# Mutating a minibinder against a Roadblock/LAMTOR2 domain

The binder covers an exposed strand edge and the neighbouring helices of a Roadblock/LAMTOR2 domain-containing protein from Spizellomycetales. All structures and outcomes here are model predictions, untested by experiment.

Target sequence: MLKPKVITQVLQQANTAGVHAALLLNPDGSLVSFAGGTEKDAKVLAAVASNVWFGYERYGKPPAANSVEGGEGKEGLRNLILDCEQGKLSITRTSRMLLCLVADERVEWGLLKAKTRTLKEYLEGPLNLVASY

Starting binder, 82 residues: MKLKIEKSRDSYKIEFDDGVYIEIRPPDEGDPNEVIIRIRFKGPKKLKKDKYFKIIDKLALVFLNSDPEELEEKIKEILKLI

The binder's fourth strand pairs with the target strand running from Asn79 to Cys84. On one side, the binder's first helix lies against target Val44, Val48, Val52, Tyr56 and Tyr59. On the other, binder Pro27 and Ile36 meet target Trp109. Each round mutates the reference, meaning the best binder so far.

## Round 1: Phe63 to Tyr

Between the reference and the Phe63 to Tyr variant, neither is clearly the better predicted binder. In the binder's first helix, Phe63 rests on target Tyr56, Tyr59 and Gly60. Tyrosine keeps the aromatic neighbours and trades Gly60 for Gly55, so its hydroxyl seems to add little. The reference stands.

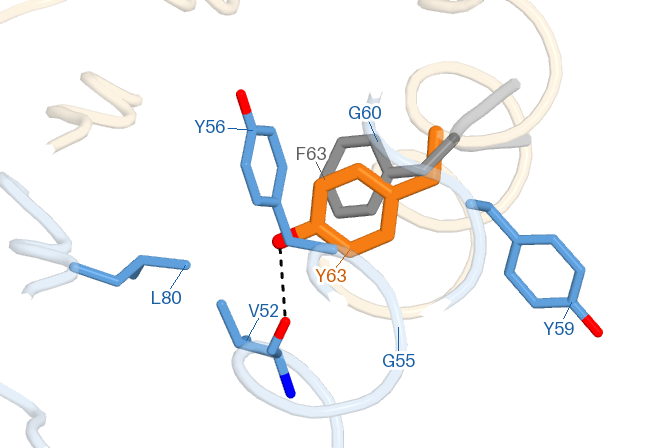
Phe63 to Tyr beside target Gly55, Tyr56, Tyr59 and Gly60, with the old side chain gray, the new one orange and target residues blue. Throughout, dashed lines are the polar contacts of just the one model drawn; the text counts only contacts that most of the models share.

## Round 2: Arg38 to Lys, Ile39 to Asn, Lys46 to Tyr

Against the reference, this variant is predicted to bind far worse. On the pairing strand, Arg38 originally forms a salt bridge with target Asp83, and Ile39 lies against target Cys84. Loop residue Lys46 only grazes target Glu85. The variant has no reliable pose. A polar asparagine may suit the Cys84 contact poorly, but the mutations cannot be separated.

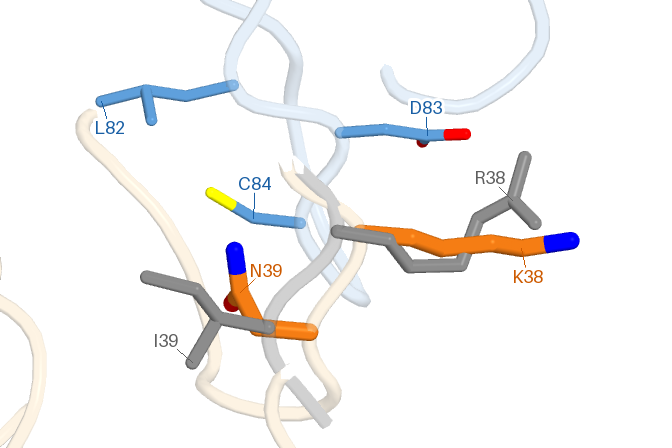
Ile39 to Asn and Arg38 to Lys near target Leu82, Asp83 and Cys84.

## Round 3: Val35 to Ala, Ile36 to Glu, Phe53 to Val

For predicted binding, these mutations are harmful. In the reference, strand residue Val35 touches target Tyr56 and Leu80, Ile36 touches target Trp109, and helix residue Phe53 covers target Val44 and Val48. Shrinking two hydrophobic side chains and charging a third plausibly weakens this packing, though the variant's placement is too uncertain to show how.

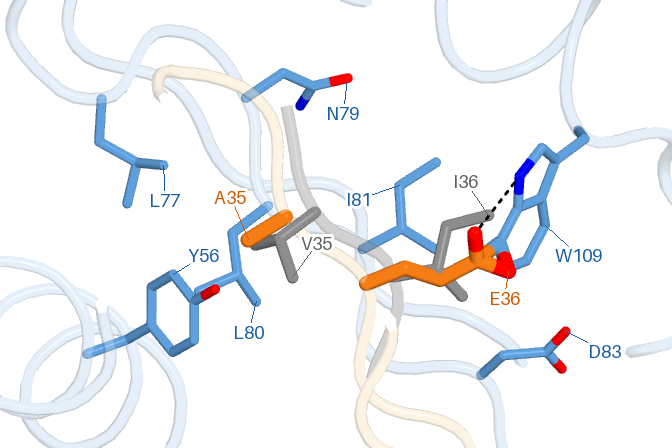
Val35 to Ala and Ile36 to Glu near target Tyr56, Leu80, Ile81 and Trp109.

## Round 4: Asn65 to Glu

With Asn65 to Glu in place, predicted binding stays level. This helix residue only brushes the target from Tyr59 to Pro62. Glutamate finds no lasting partner, even with target Lys61 in that stretch, and is not kept.

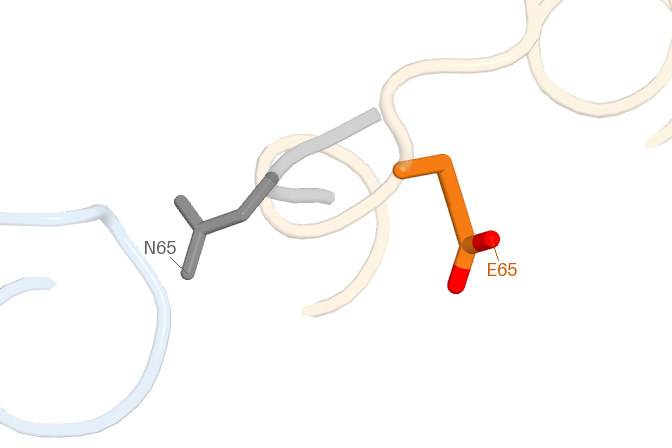
Asn65 to Glu, with the old binder overlaid on the new pose and no target residue near enough to draw.

## Round 5: Pro27 to Ile, Asp50 to Arg, Tyr52 to Phe

In this variant, the binder's modelled hold on the target is stronger, and it becomes the reference. On the third strand, Ile27 meets target Trp109 as proline did. Helix position 50 has no consistent contact before or after. Position 52 moves from target Cys84 and Gln86 to Val48, Leu82 and Cys84, a more hydrophobic setting that may suit a ring without a hydroxyl. Binder Pro32 also gains a backbone hydrogen bond to target Tyr56. No single mutation can be credited.

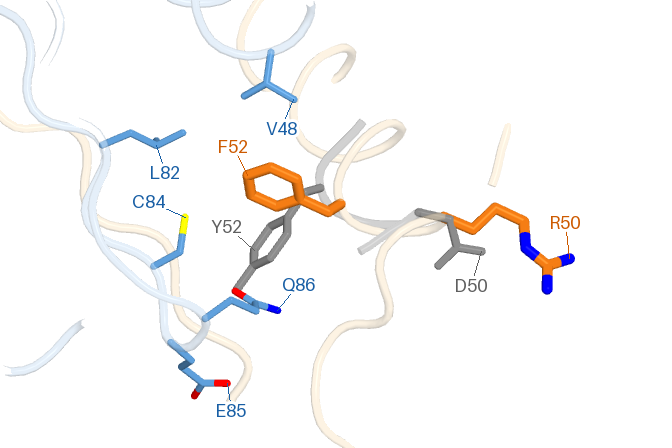
Tyr52 to Phe and Asp50 to Arg, with target Val48, Leu82, Cys84 and Gln86.

## Round 6: Asp31 to Glu, Asn33 to Tyr, Phe63 to Met

Of the reference and this variant, the reference is the better predicted binder. In the loop before the pairing strand, Glu31 preserves aspartate's salt bridge to target Arg78. Tyr33 keeps the backbone pairing but lacks asparagine's hydrogen bonds to target Lys61, Glu75 and Leu77. Met63 retains target Gly55 and Tyr56 while releasing Tyr59 and Gly60. The cost could lie in the loop, the helix or both.

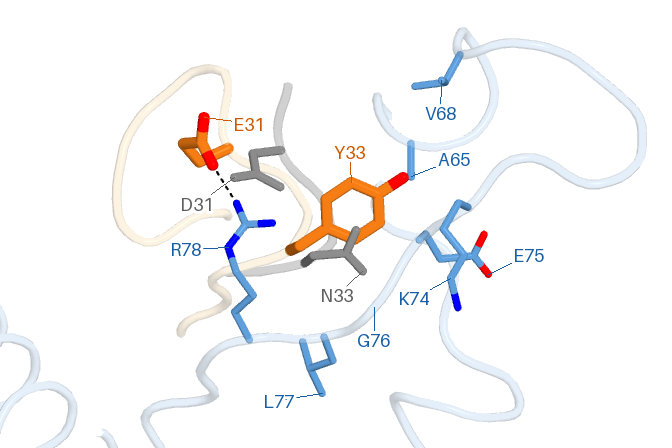
Asn33 to Tyr and Asp31 to Glu beside target Glu75, Gly76, Leu77 and Arg78.

## Round 7: Asn33 to Gly, Ile36 to Val, Phe63 to Ile

Predicted binding for this variant is equivalent to the reference, which stays. Gly33 retains only the backbone bonds to target Arg78 and Asn79. Val36 keeps target Trp109 and adds Ile81, while Ile63 leaves the target's tyrosines. The pose shifts, bringing binder Arg25 onto target Trp109. Either the Asn33 and Phe63 side chains contribute little, or new contacts offset their loss.

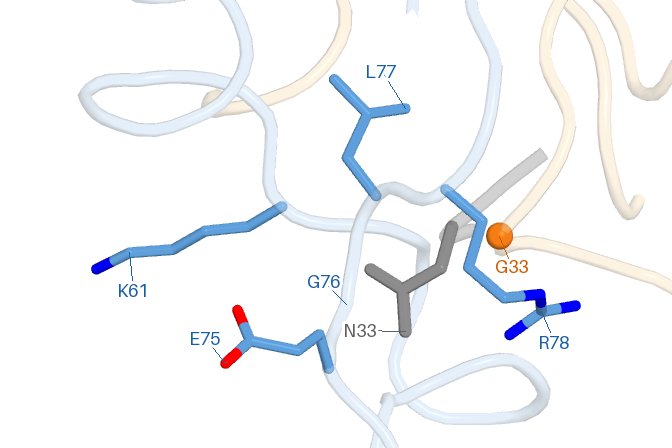
Asn33 to Gly near target Lys61 and the loop from Glu75 to Arg78.

## Round 8: Asn65 to Ser

For predicted binding, Asn65 to Ser is inconsequential. Neither side chain holds a steady contact with the target. As with glutamate, swapping polar residues here appears to change little, and asparagine stays.

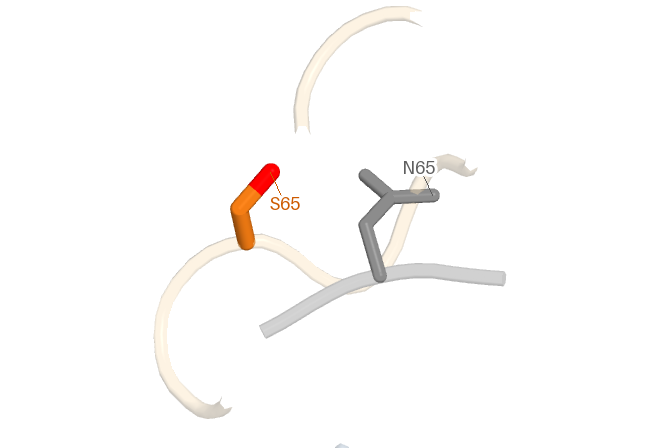
Asn65 to Ser, with the old binder superposed on the new pose and no target residue within drawing range.

## Round 9: Phe53 to Trp

With Phe53 to Trp in place, predicted binding rises sharply, and the variant becomes the reference. Phenylalanine touches only target Val44 and Val48. Tryptophan keeps Val48 and reaches Leu45, Cys84, Gly87 and Leu89, suggesting that its larger ring fills a hydrophobic pocket between the target's helix and sheet. The pose also shifts, so that binder Lys7 meets target Pro62 and binder Tyr12 meets target Lys61 and Pro62. The gain belongs to this one mutation, though part may come through the repositioning.

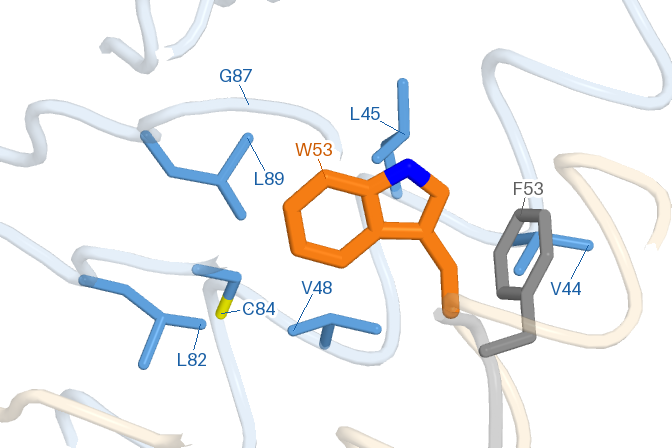
Phe53 to Trp among target Val44, Leu45, Val48, Cys84, Gly87 and Leu89, with the old binder overlaid on the new pose.

## Round 10: Ile37 to Arg, Arg38 to His, Phe63 to Tyr

In this variant, the predicted hold on the target is much weaker. Arg37 keeps the strand's backbone bonds but abandons isoleucine's packing on target Leu80 and Leu82, hydrogen bonding to target Tyr56 instead. His38 loses the salt bridge to target Asp83. Position 63 has little contact before or after, and tyrosine was tolerated there in round 1, so the strand mutations are the likelier cause.

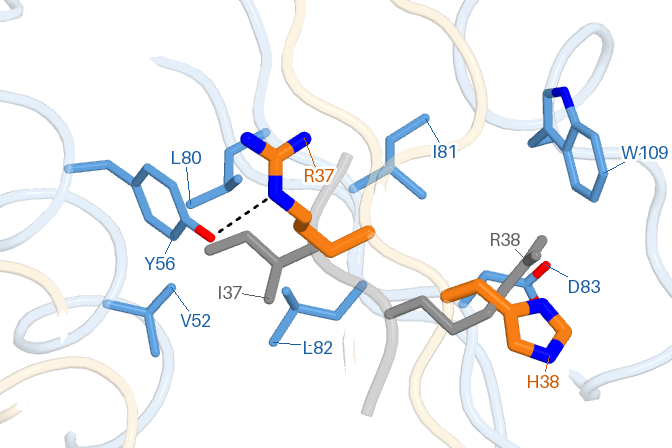
Ile37 to Arg and Arg38 to His near target Tyr56, Leu80, Leu82 and Asp83.

## Round 11: Phe41 to Asn

Between the reference and the Phe41 to Asn variant, the reference is by far the better predicted binder. At the end of the pairing strand, both side chains merely skim target Glu85, so direct contacts do not explain the drop. The pose shifts, and binder Lys7 and Tyr12 leave the target's Lys61 and Pro62. Phenylalanine may support the binder's own fold or orientation.

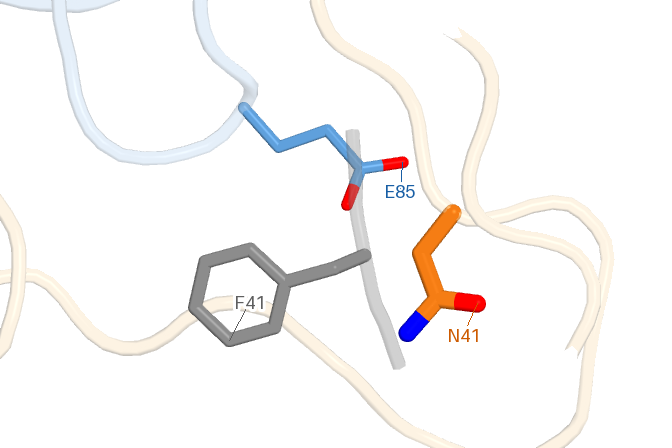
Phe41 to Asn next to target Glu85.

## Round 12: Asn33 to Gly, Pro44 to Ser, Ile56 to Val

Against the reference, this variant is predicted to bind about equally and is not kept. Gly33 again retains just the backbone pairing. Loop position 44, previously without a regular partner, now hydrogen bonds to target Glu85 and Gln86. In the helix, Val56 keeps isoleucine's contact with target Cys84 and adds Leu82. Gains and losses may cancel, or each may be small.

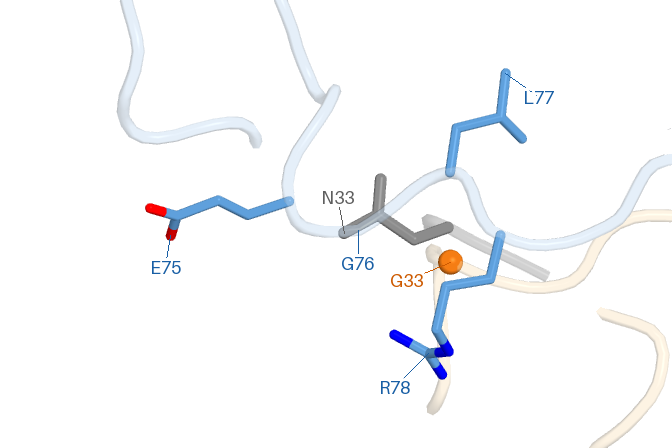
Asn33 to Gly alongside target Gly76, Leu77 and Arg78.

## Round 13: Tyr12 to Arg, Asp31 to Ser, Glu34 to Phe

For predicted binding, this combination is harmful. On the second strand, Arg12 exchanges tyrosine's packing on target Lys61 and Pro62 for contact with Gly60. Ser31 loses the salt bridge to target Arg78. Phe34 lies against target Arg78, Asn79 and Lys113 but cannot form glutamate's salt bridges. Stripping acids from beside this basic patch is a plausible cost, although Arg12 may share the blame.

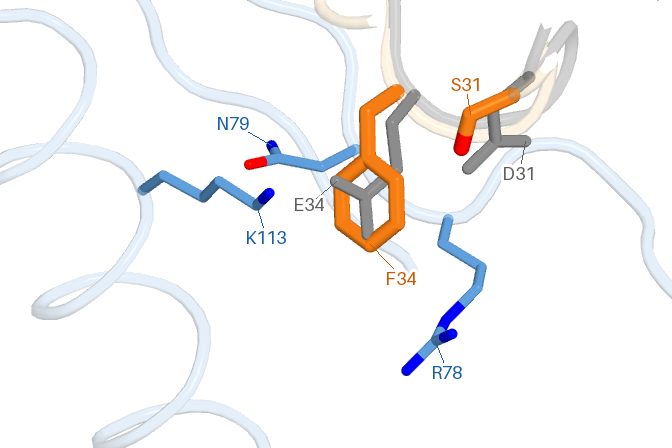
Glu34 to Phe and Asp31 to Ser facing target Arg78, Asn79 and Lys113.

## Round 14: Asn33 to Arg, Phe41 to Thr, Leu47 to Val

With these mutations in place, predicted binding falls steeply. Arg33 keeps the backbone pairing but puts positive charge near target Arg78. In a binder loop, Val47 loses leucine's backbone hydrogen bond to target Gln86. Thr41 gains hydrogen bonds to target Glu85 without rescuing the variant. Together with round 11, this hints that Phe41 matters beyond its slight target contact.

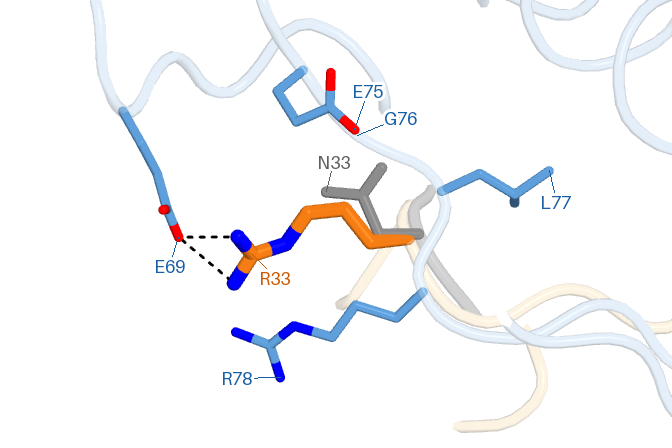
Asn33 to Arg near target Glu75, Gly76, Leu77 and Arg78.

## Round 15: Gly30 to Lys, Asn33 to Thr, Trp53 to Val

In this variant, the modelled grip on the target is far weaker. Loop position 30 stays clear of the target, and Thr33 keeps the backbone pairing while losing asparagine's contact with target Leu77. Val53 only grazes target Val44 and Val48, vacating tryptophan's pocket, and the pose shifts. Given round 9, the empty pocket is the most likely cause.

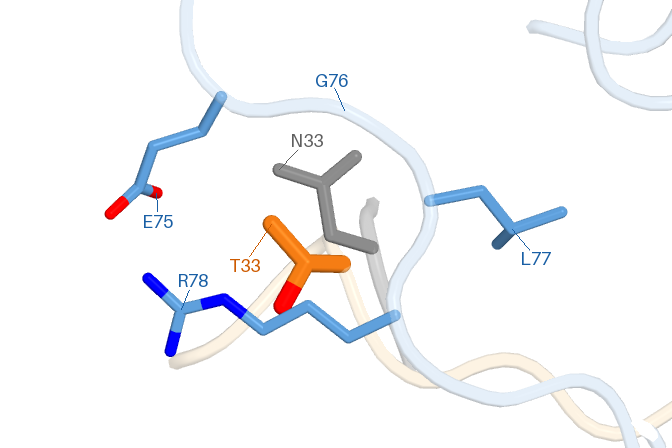
Asn33 to Thr beside target Gly76, Leu77 and Arg78.

## Round 16: Arg25 to Lys, Val35 to Ala, Arg38 to Met

Of the reference and this variant, the reference is predicted to bind better. On the third strand, Lys25 loses arginine's faint contact with target Pro63 and Trp109. Ala35 keeps its backbone bonds and target Tyr56 but no longer reaches Pro63 or Leu80. Uncharged Met38 gives up the salt bridge to target Asp83. Either loss on the pairing strand could explain the decline.

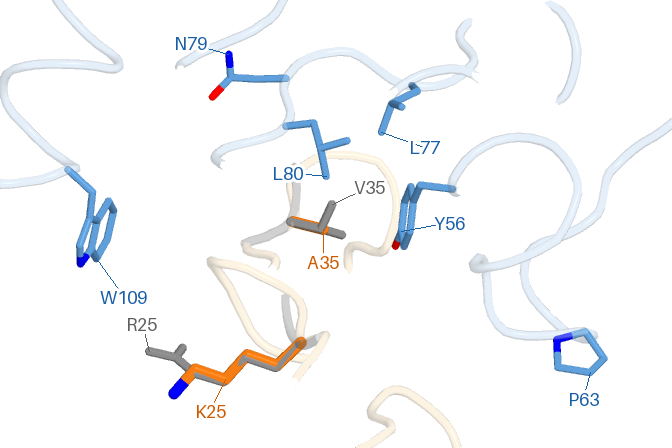
Val35 to Ala and Arg25 to Lys near target Tyr56, Pro63, Leu80 and Trp109.

## The resulting binder

The best design comes from round 9 and carries Pro27 to Ile, Asp50 to Arg, Tyr52 to Phe and Phe53 to Trp. It is predicted to bind far better than the start, with a confidently modelled interface in which Arg50 now forms a salt bridge with target Asp41.

Final sequence: MKLKIEKSRDSYKIEFDDGVYIEIRPIDEGDPNEVIIRIRFKGPKKLKKRKFWKIIDKLALVFLNSDPEELEEKIKEILKLI

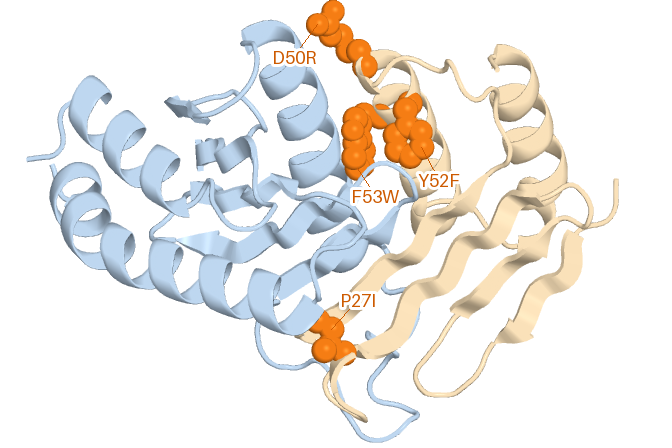
The final complex, with the target pale blue, the binder pale orange and side chains that differ from the start as orange spheres.

## What this target wants

The predictions favor a binder strand paired with the target's Asn79 to Asp83 edge, and tryptophan at binder position 53 in the pocket lined by target Leu45, Val48, Cys84 and Leu89. They also favor keeping binder Phe41, despite its minimal target contact. These two side chains have the clearest support from single mutations.

Combined mutations suggest keeping branched hydrophobic residues at binder positions 35, 36, 37 and 39, against target Leu80, Ile81, Leu82 and Trp109. They also point to Arg38 opposite target Asp83, and acids at binder positions 31 and 34 opposite target Arg78 and Lys113. Binder position 33 tolerates glycine, and positions 63 and 65 allow some variation.

The predictions argue against a small residue at binder position 53, a small polar one at 41, shrunken or charged residues at the strand's hydrophobic positions, and positive charge beside target Arg78.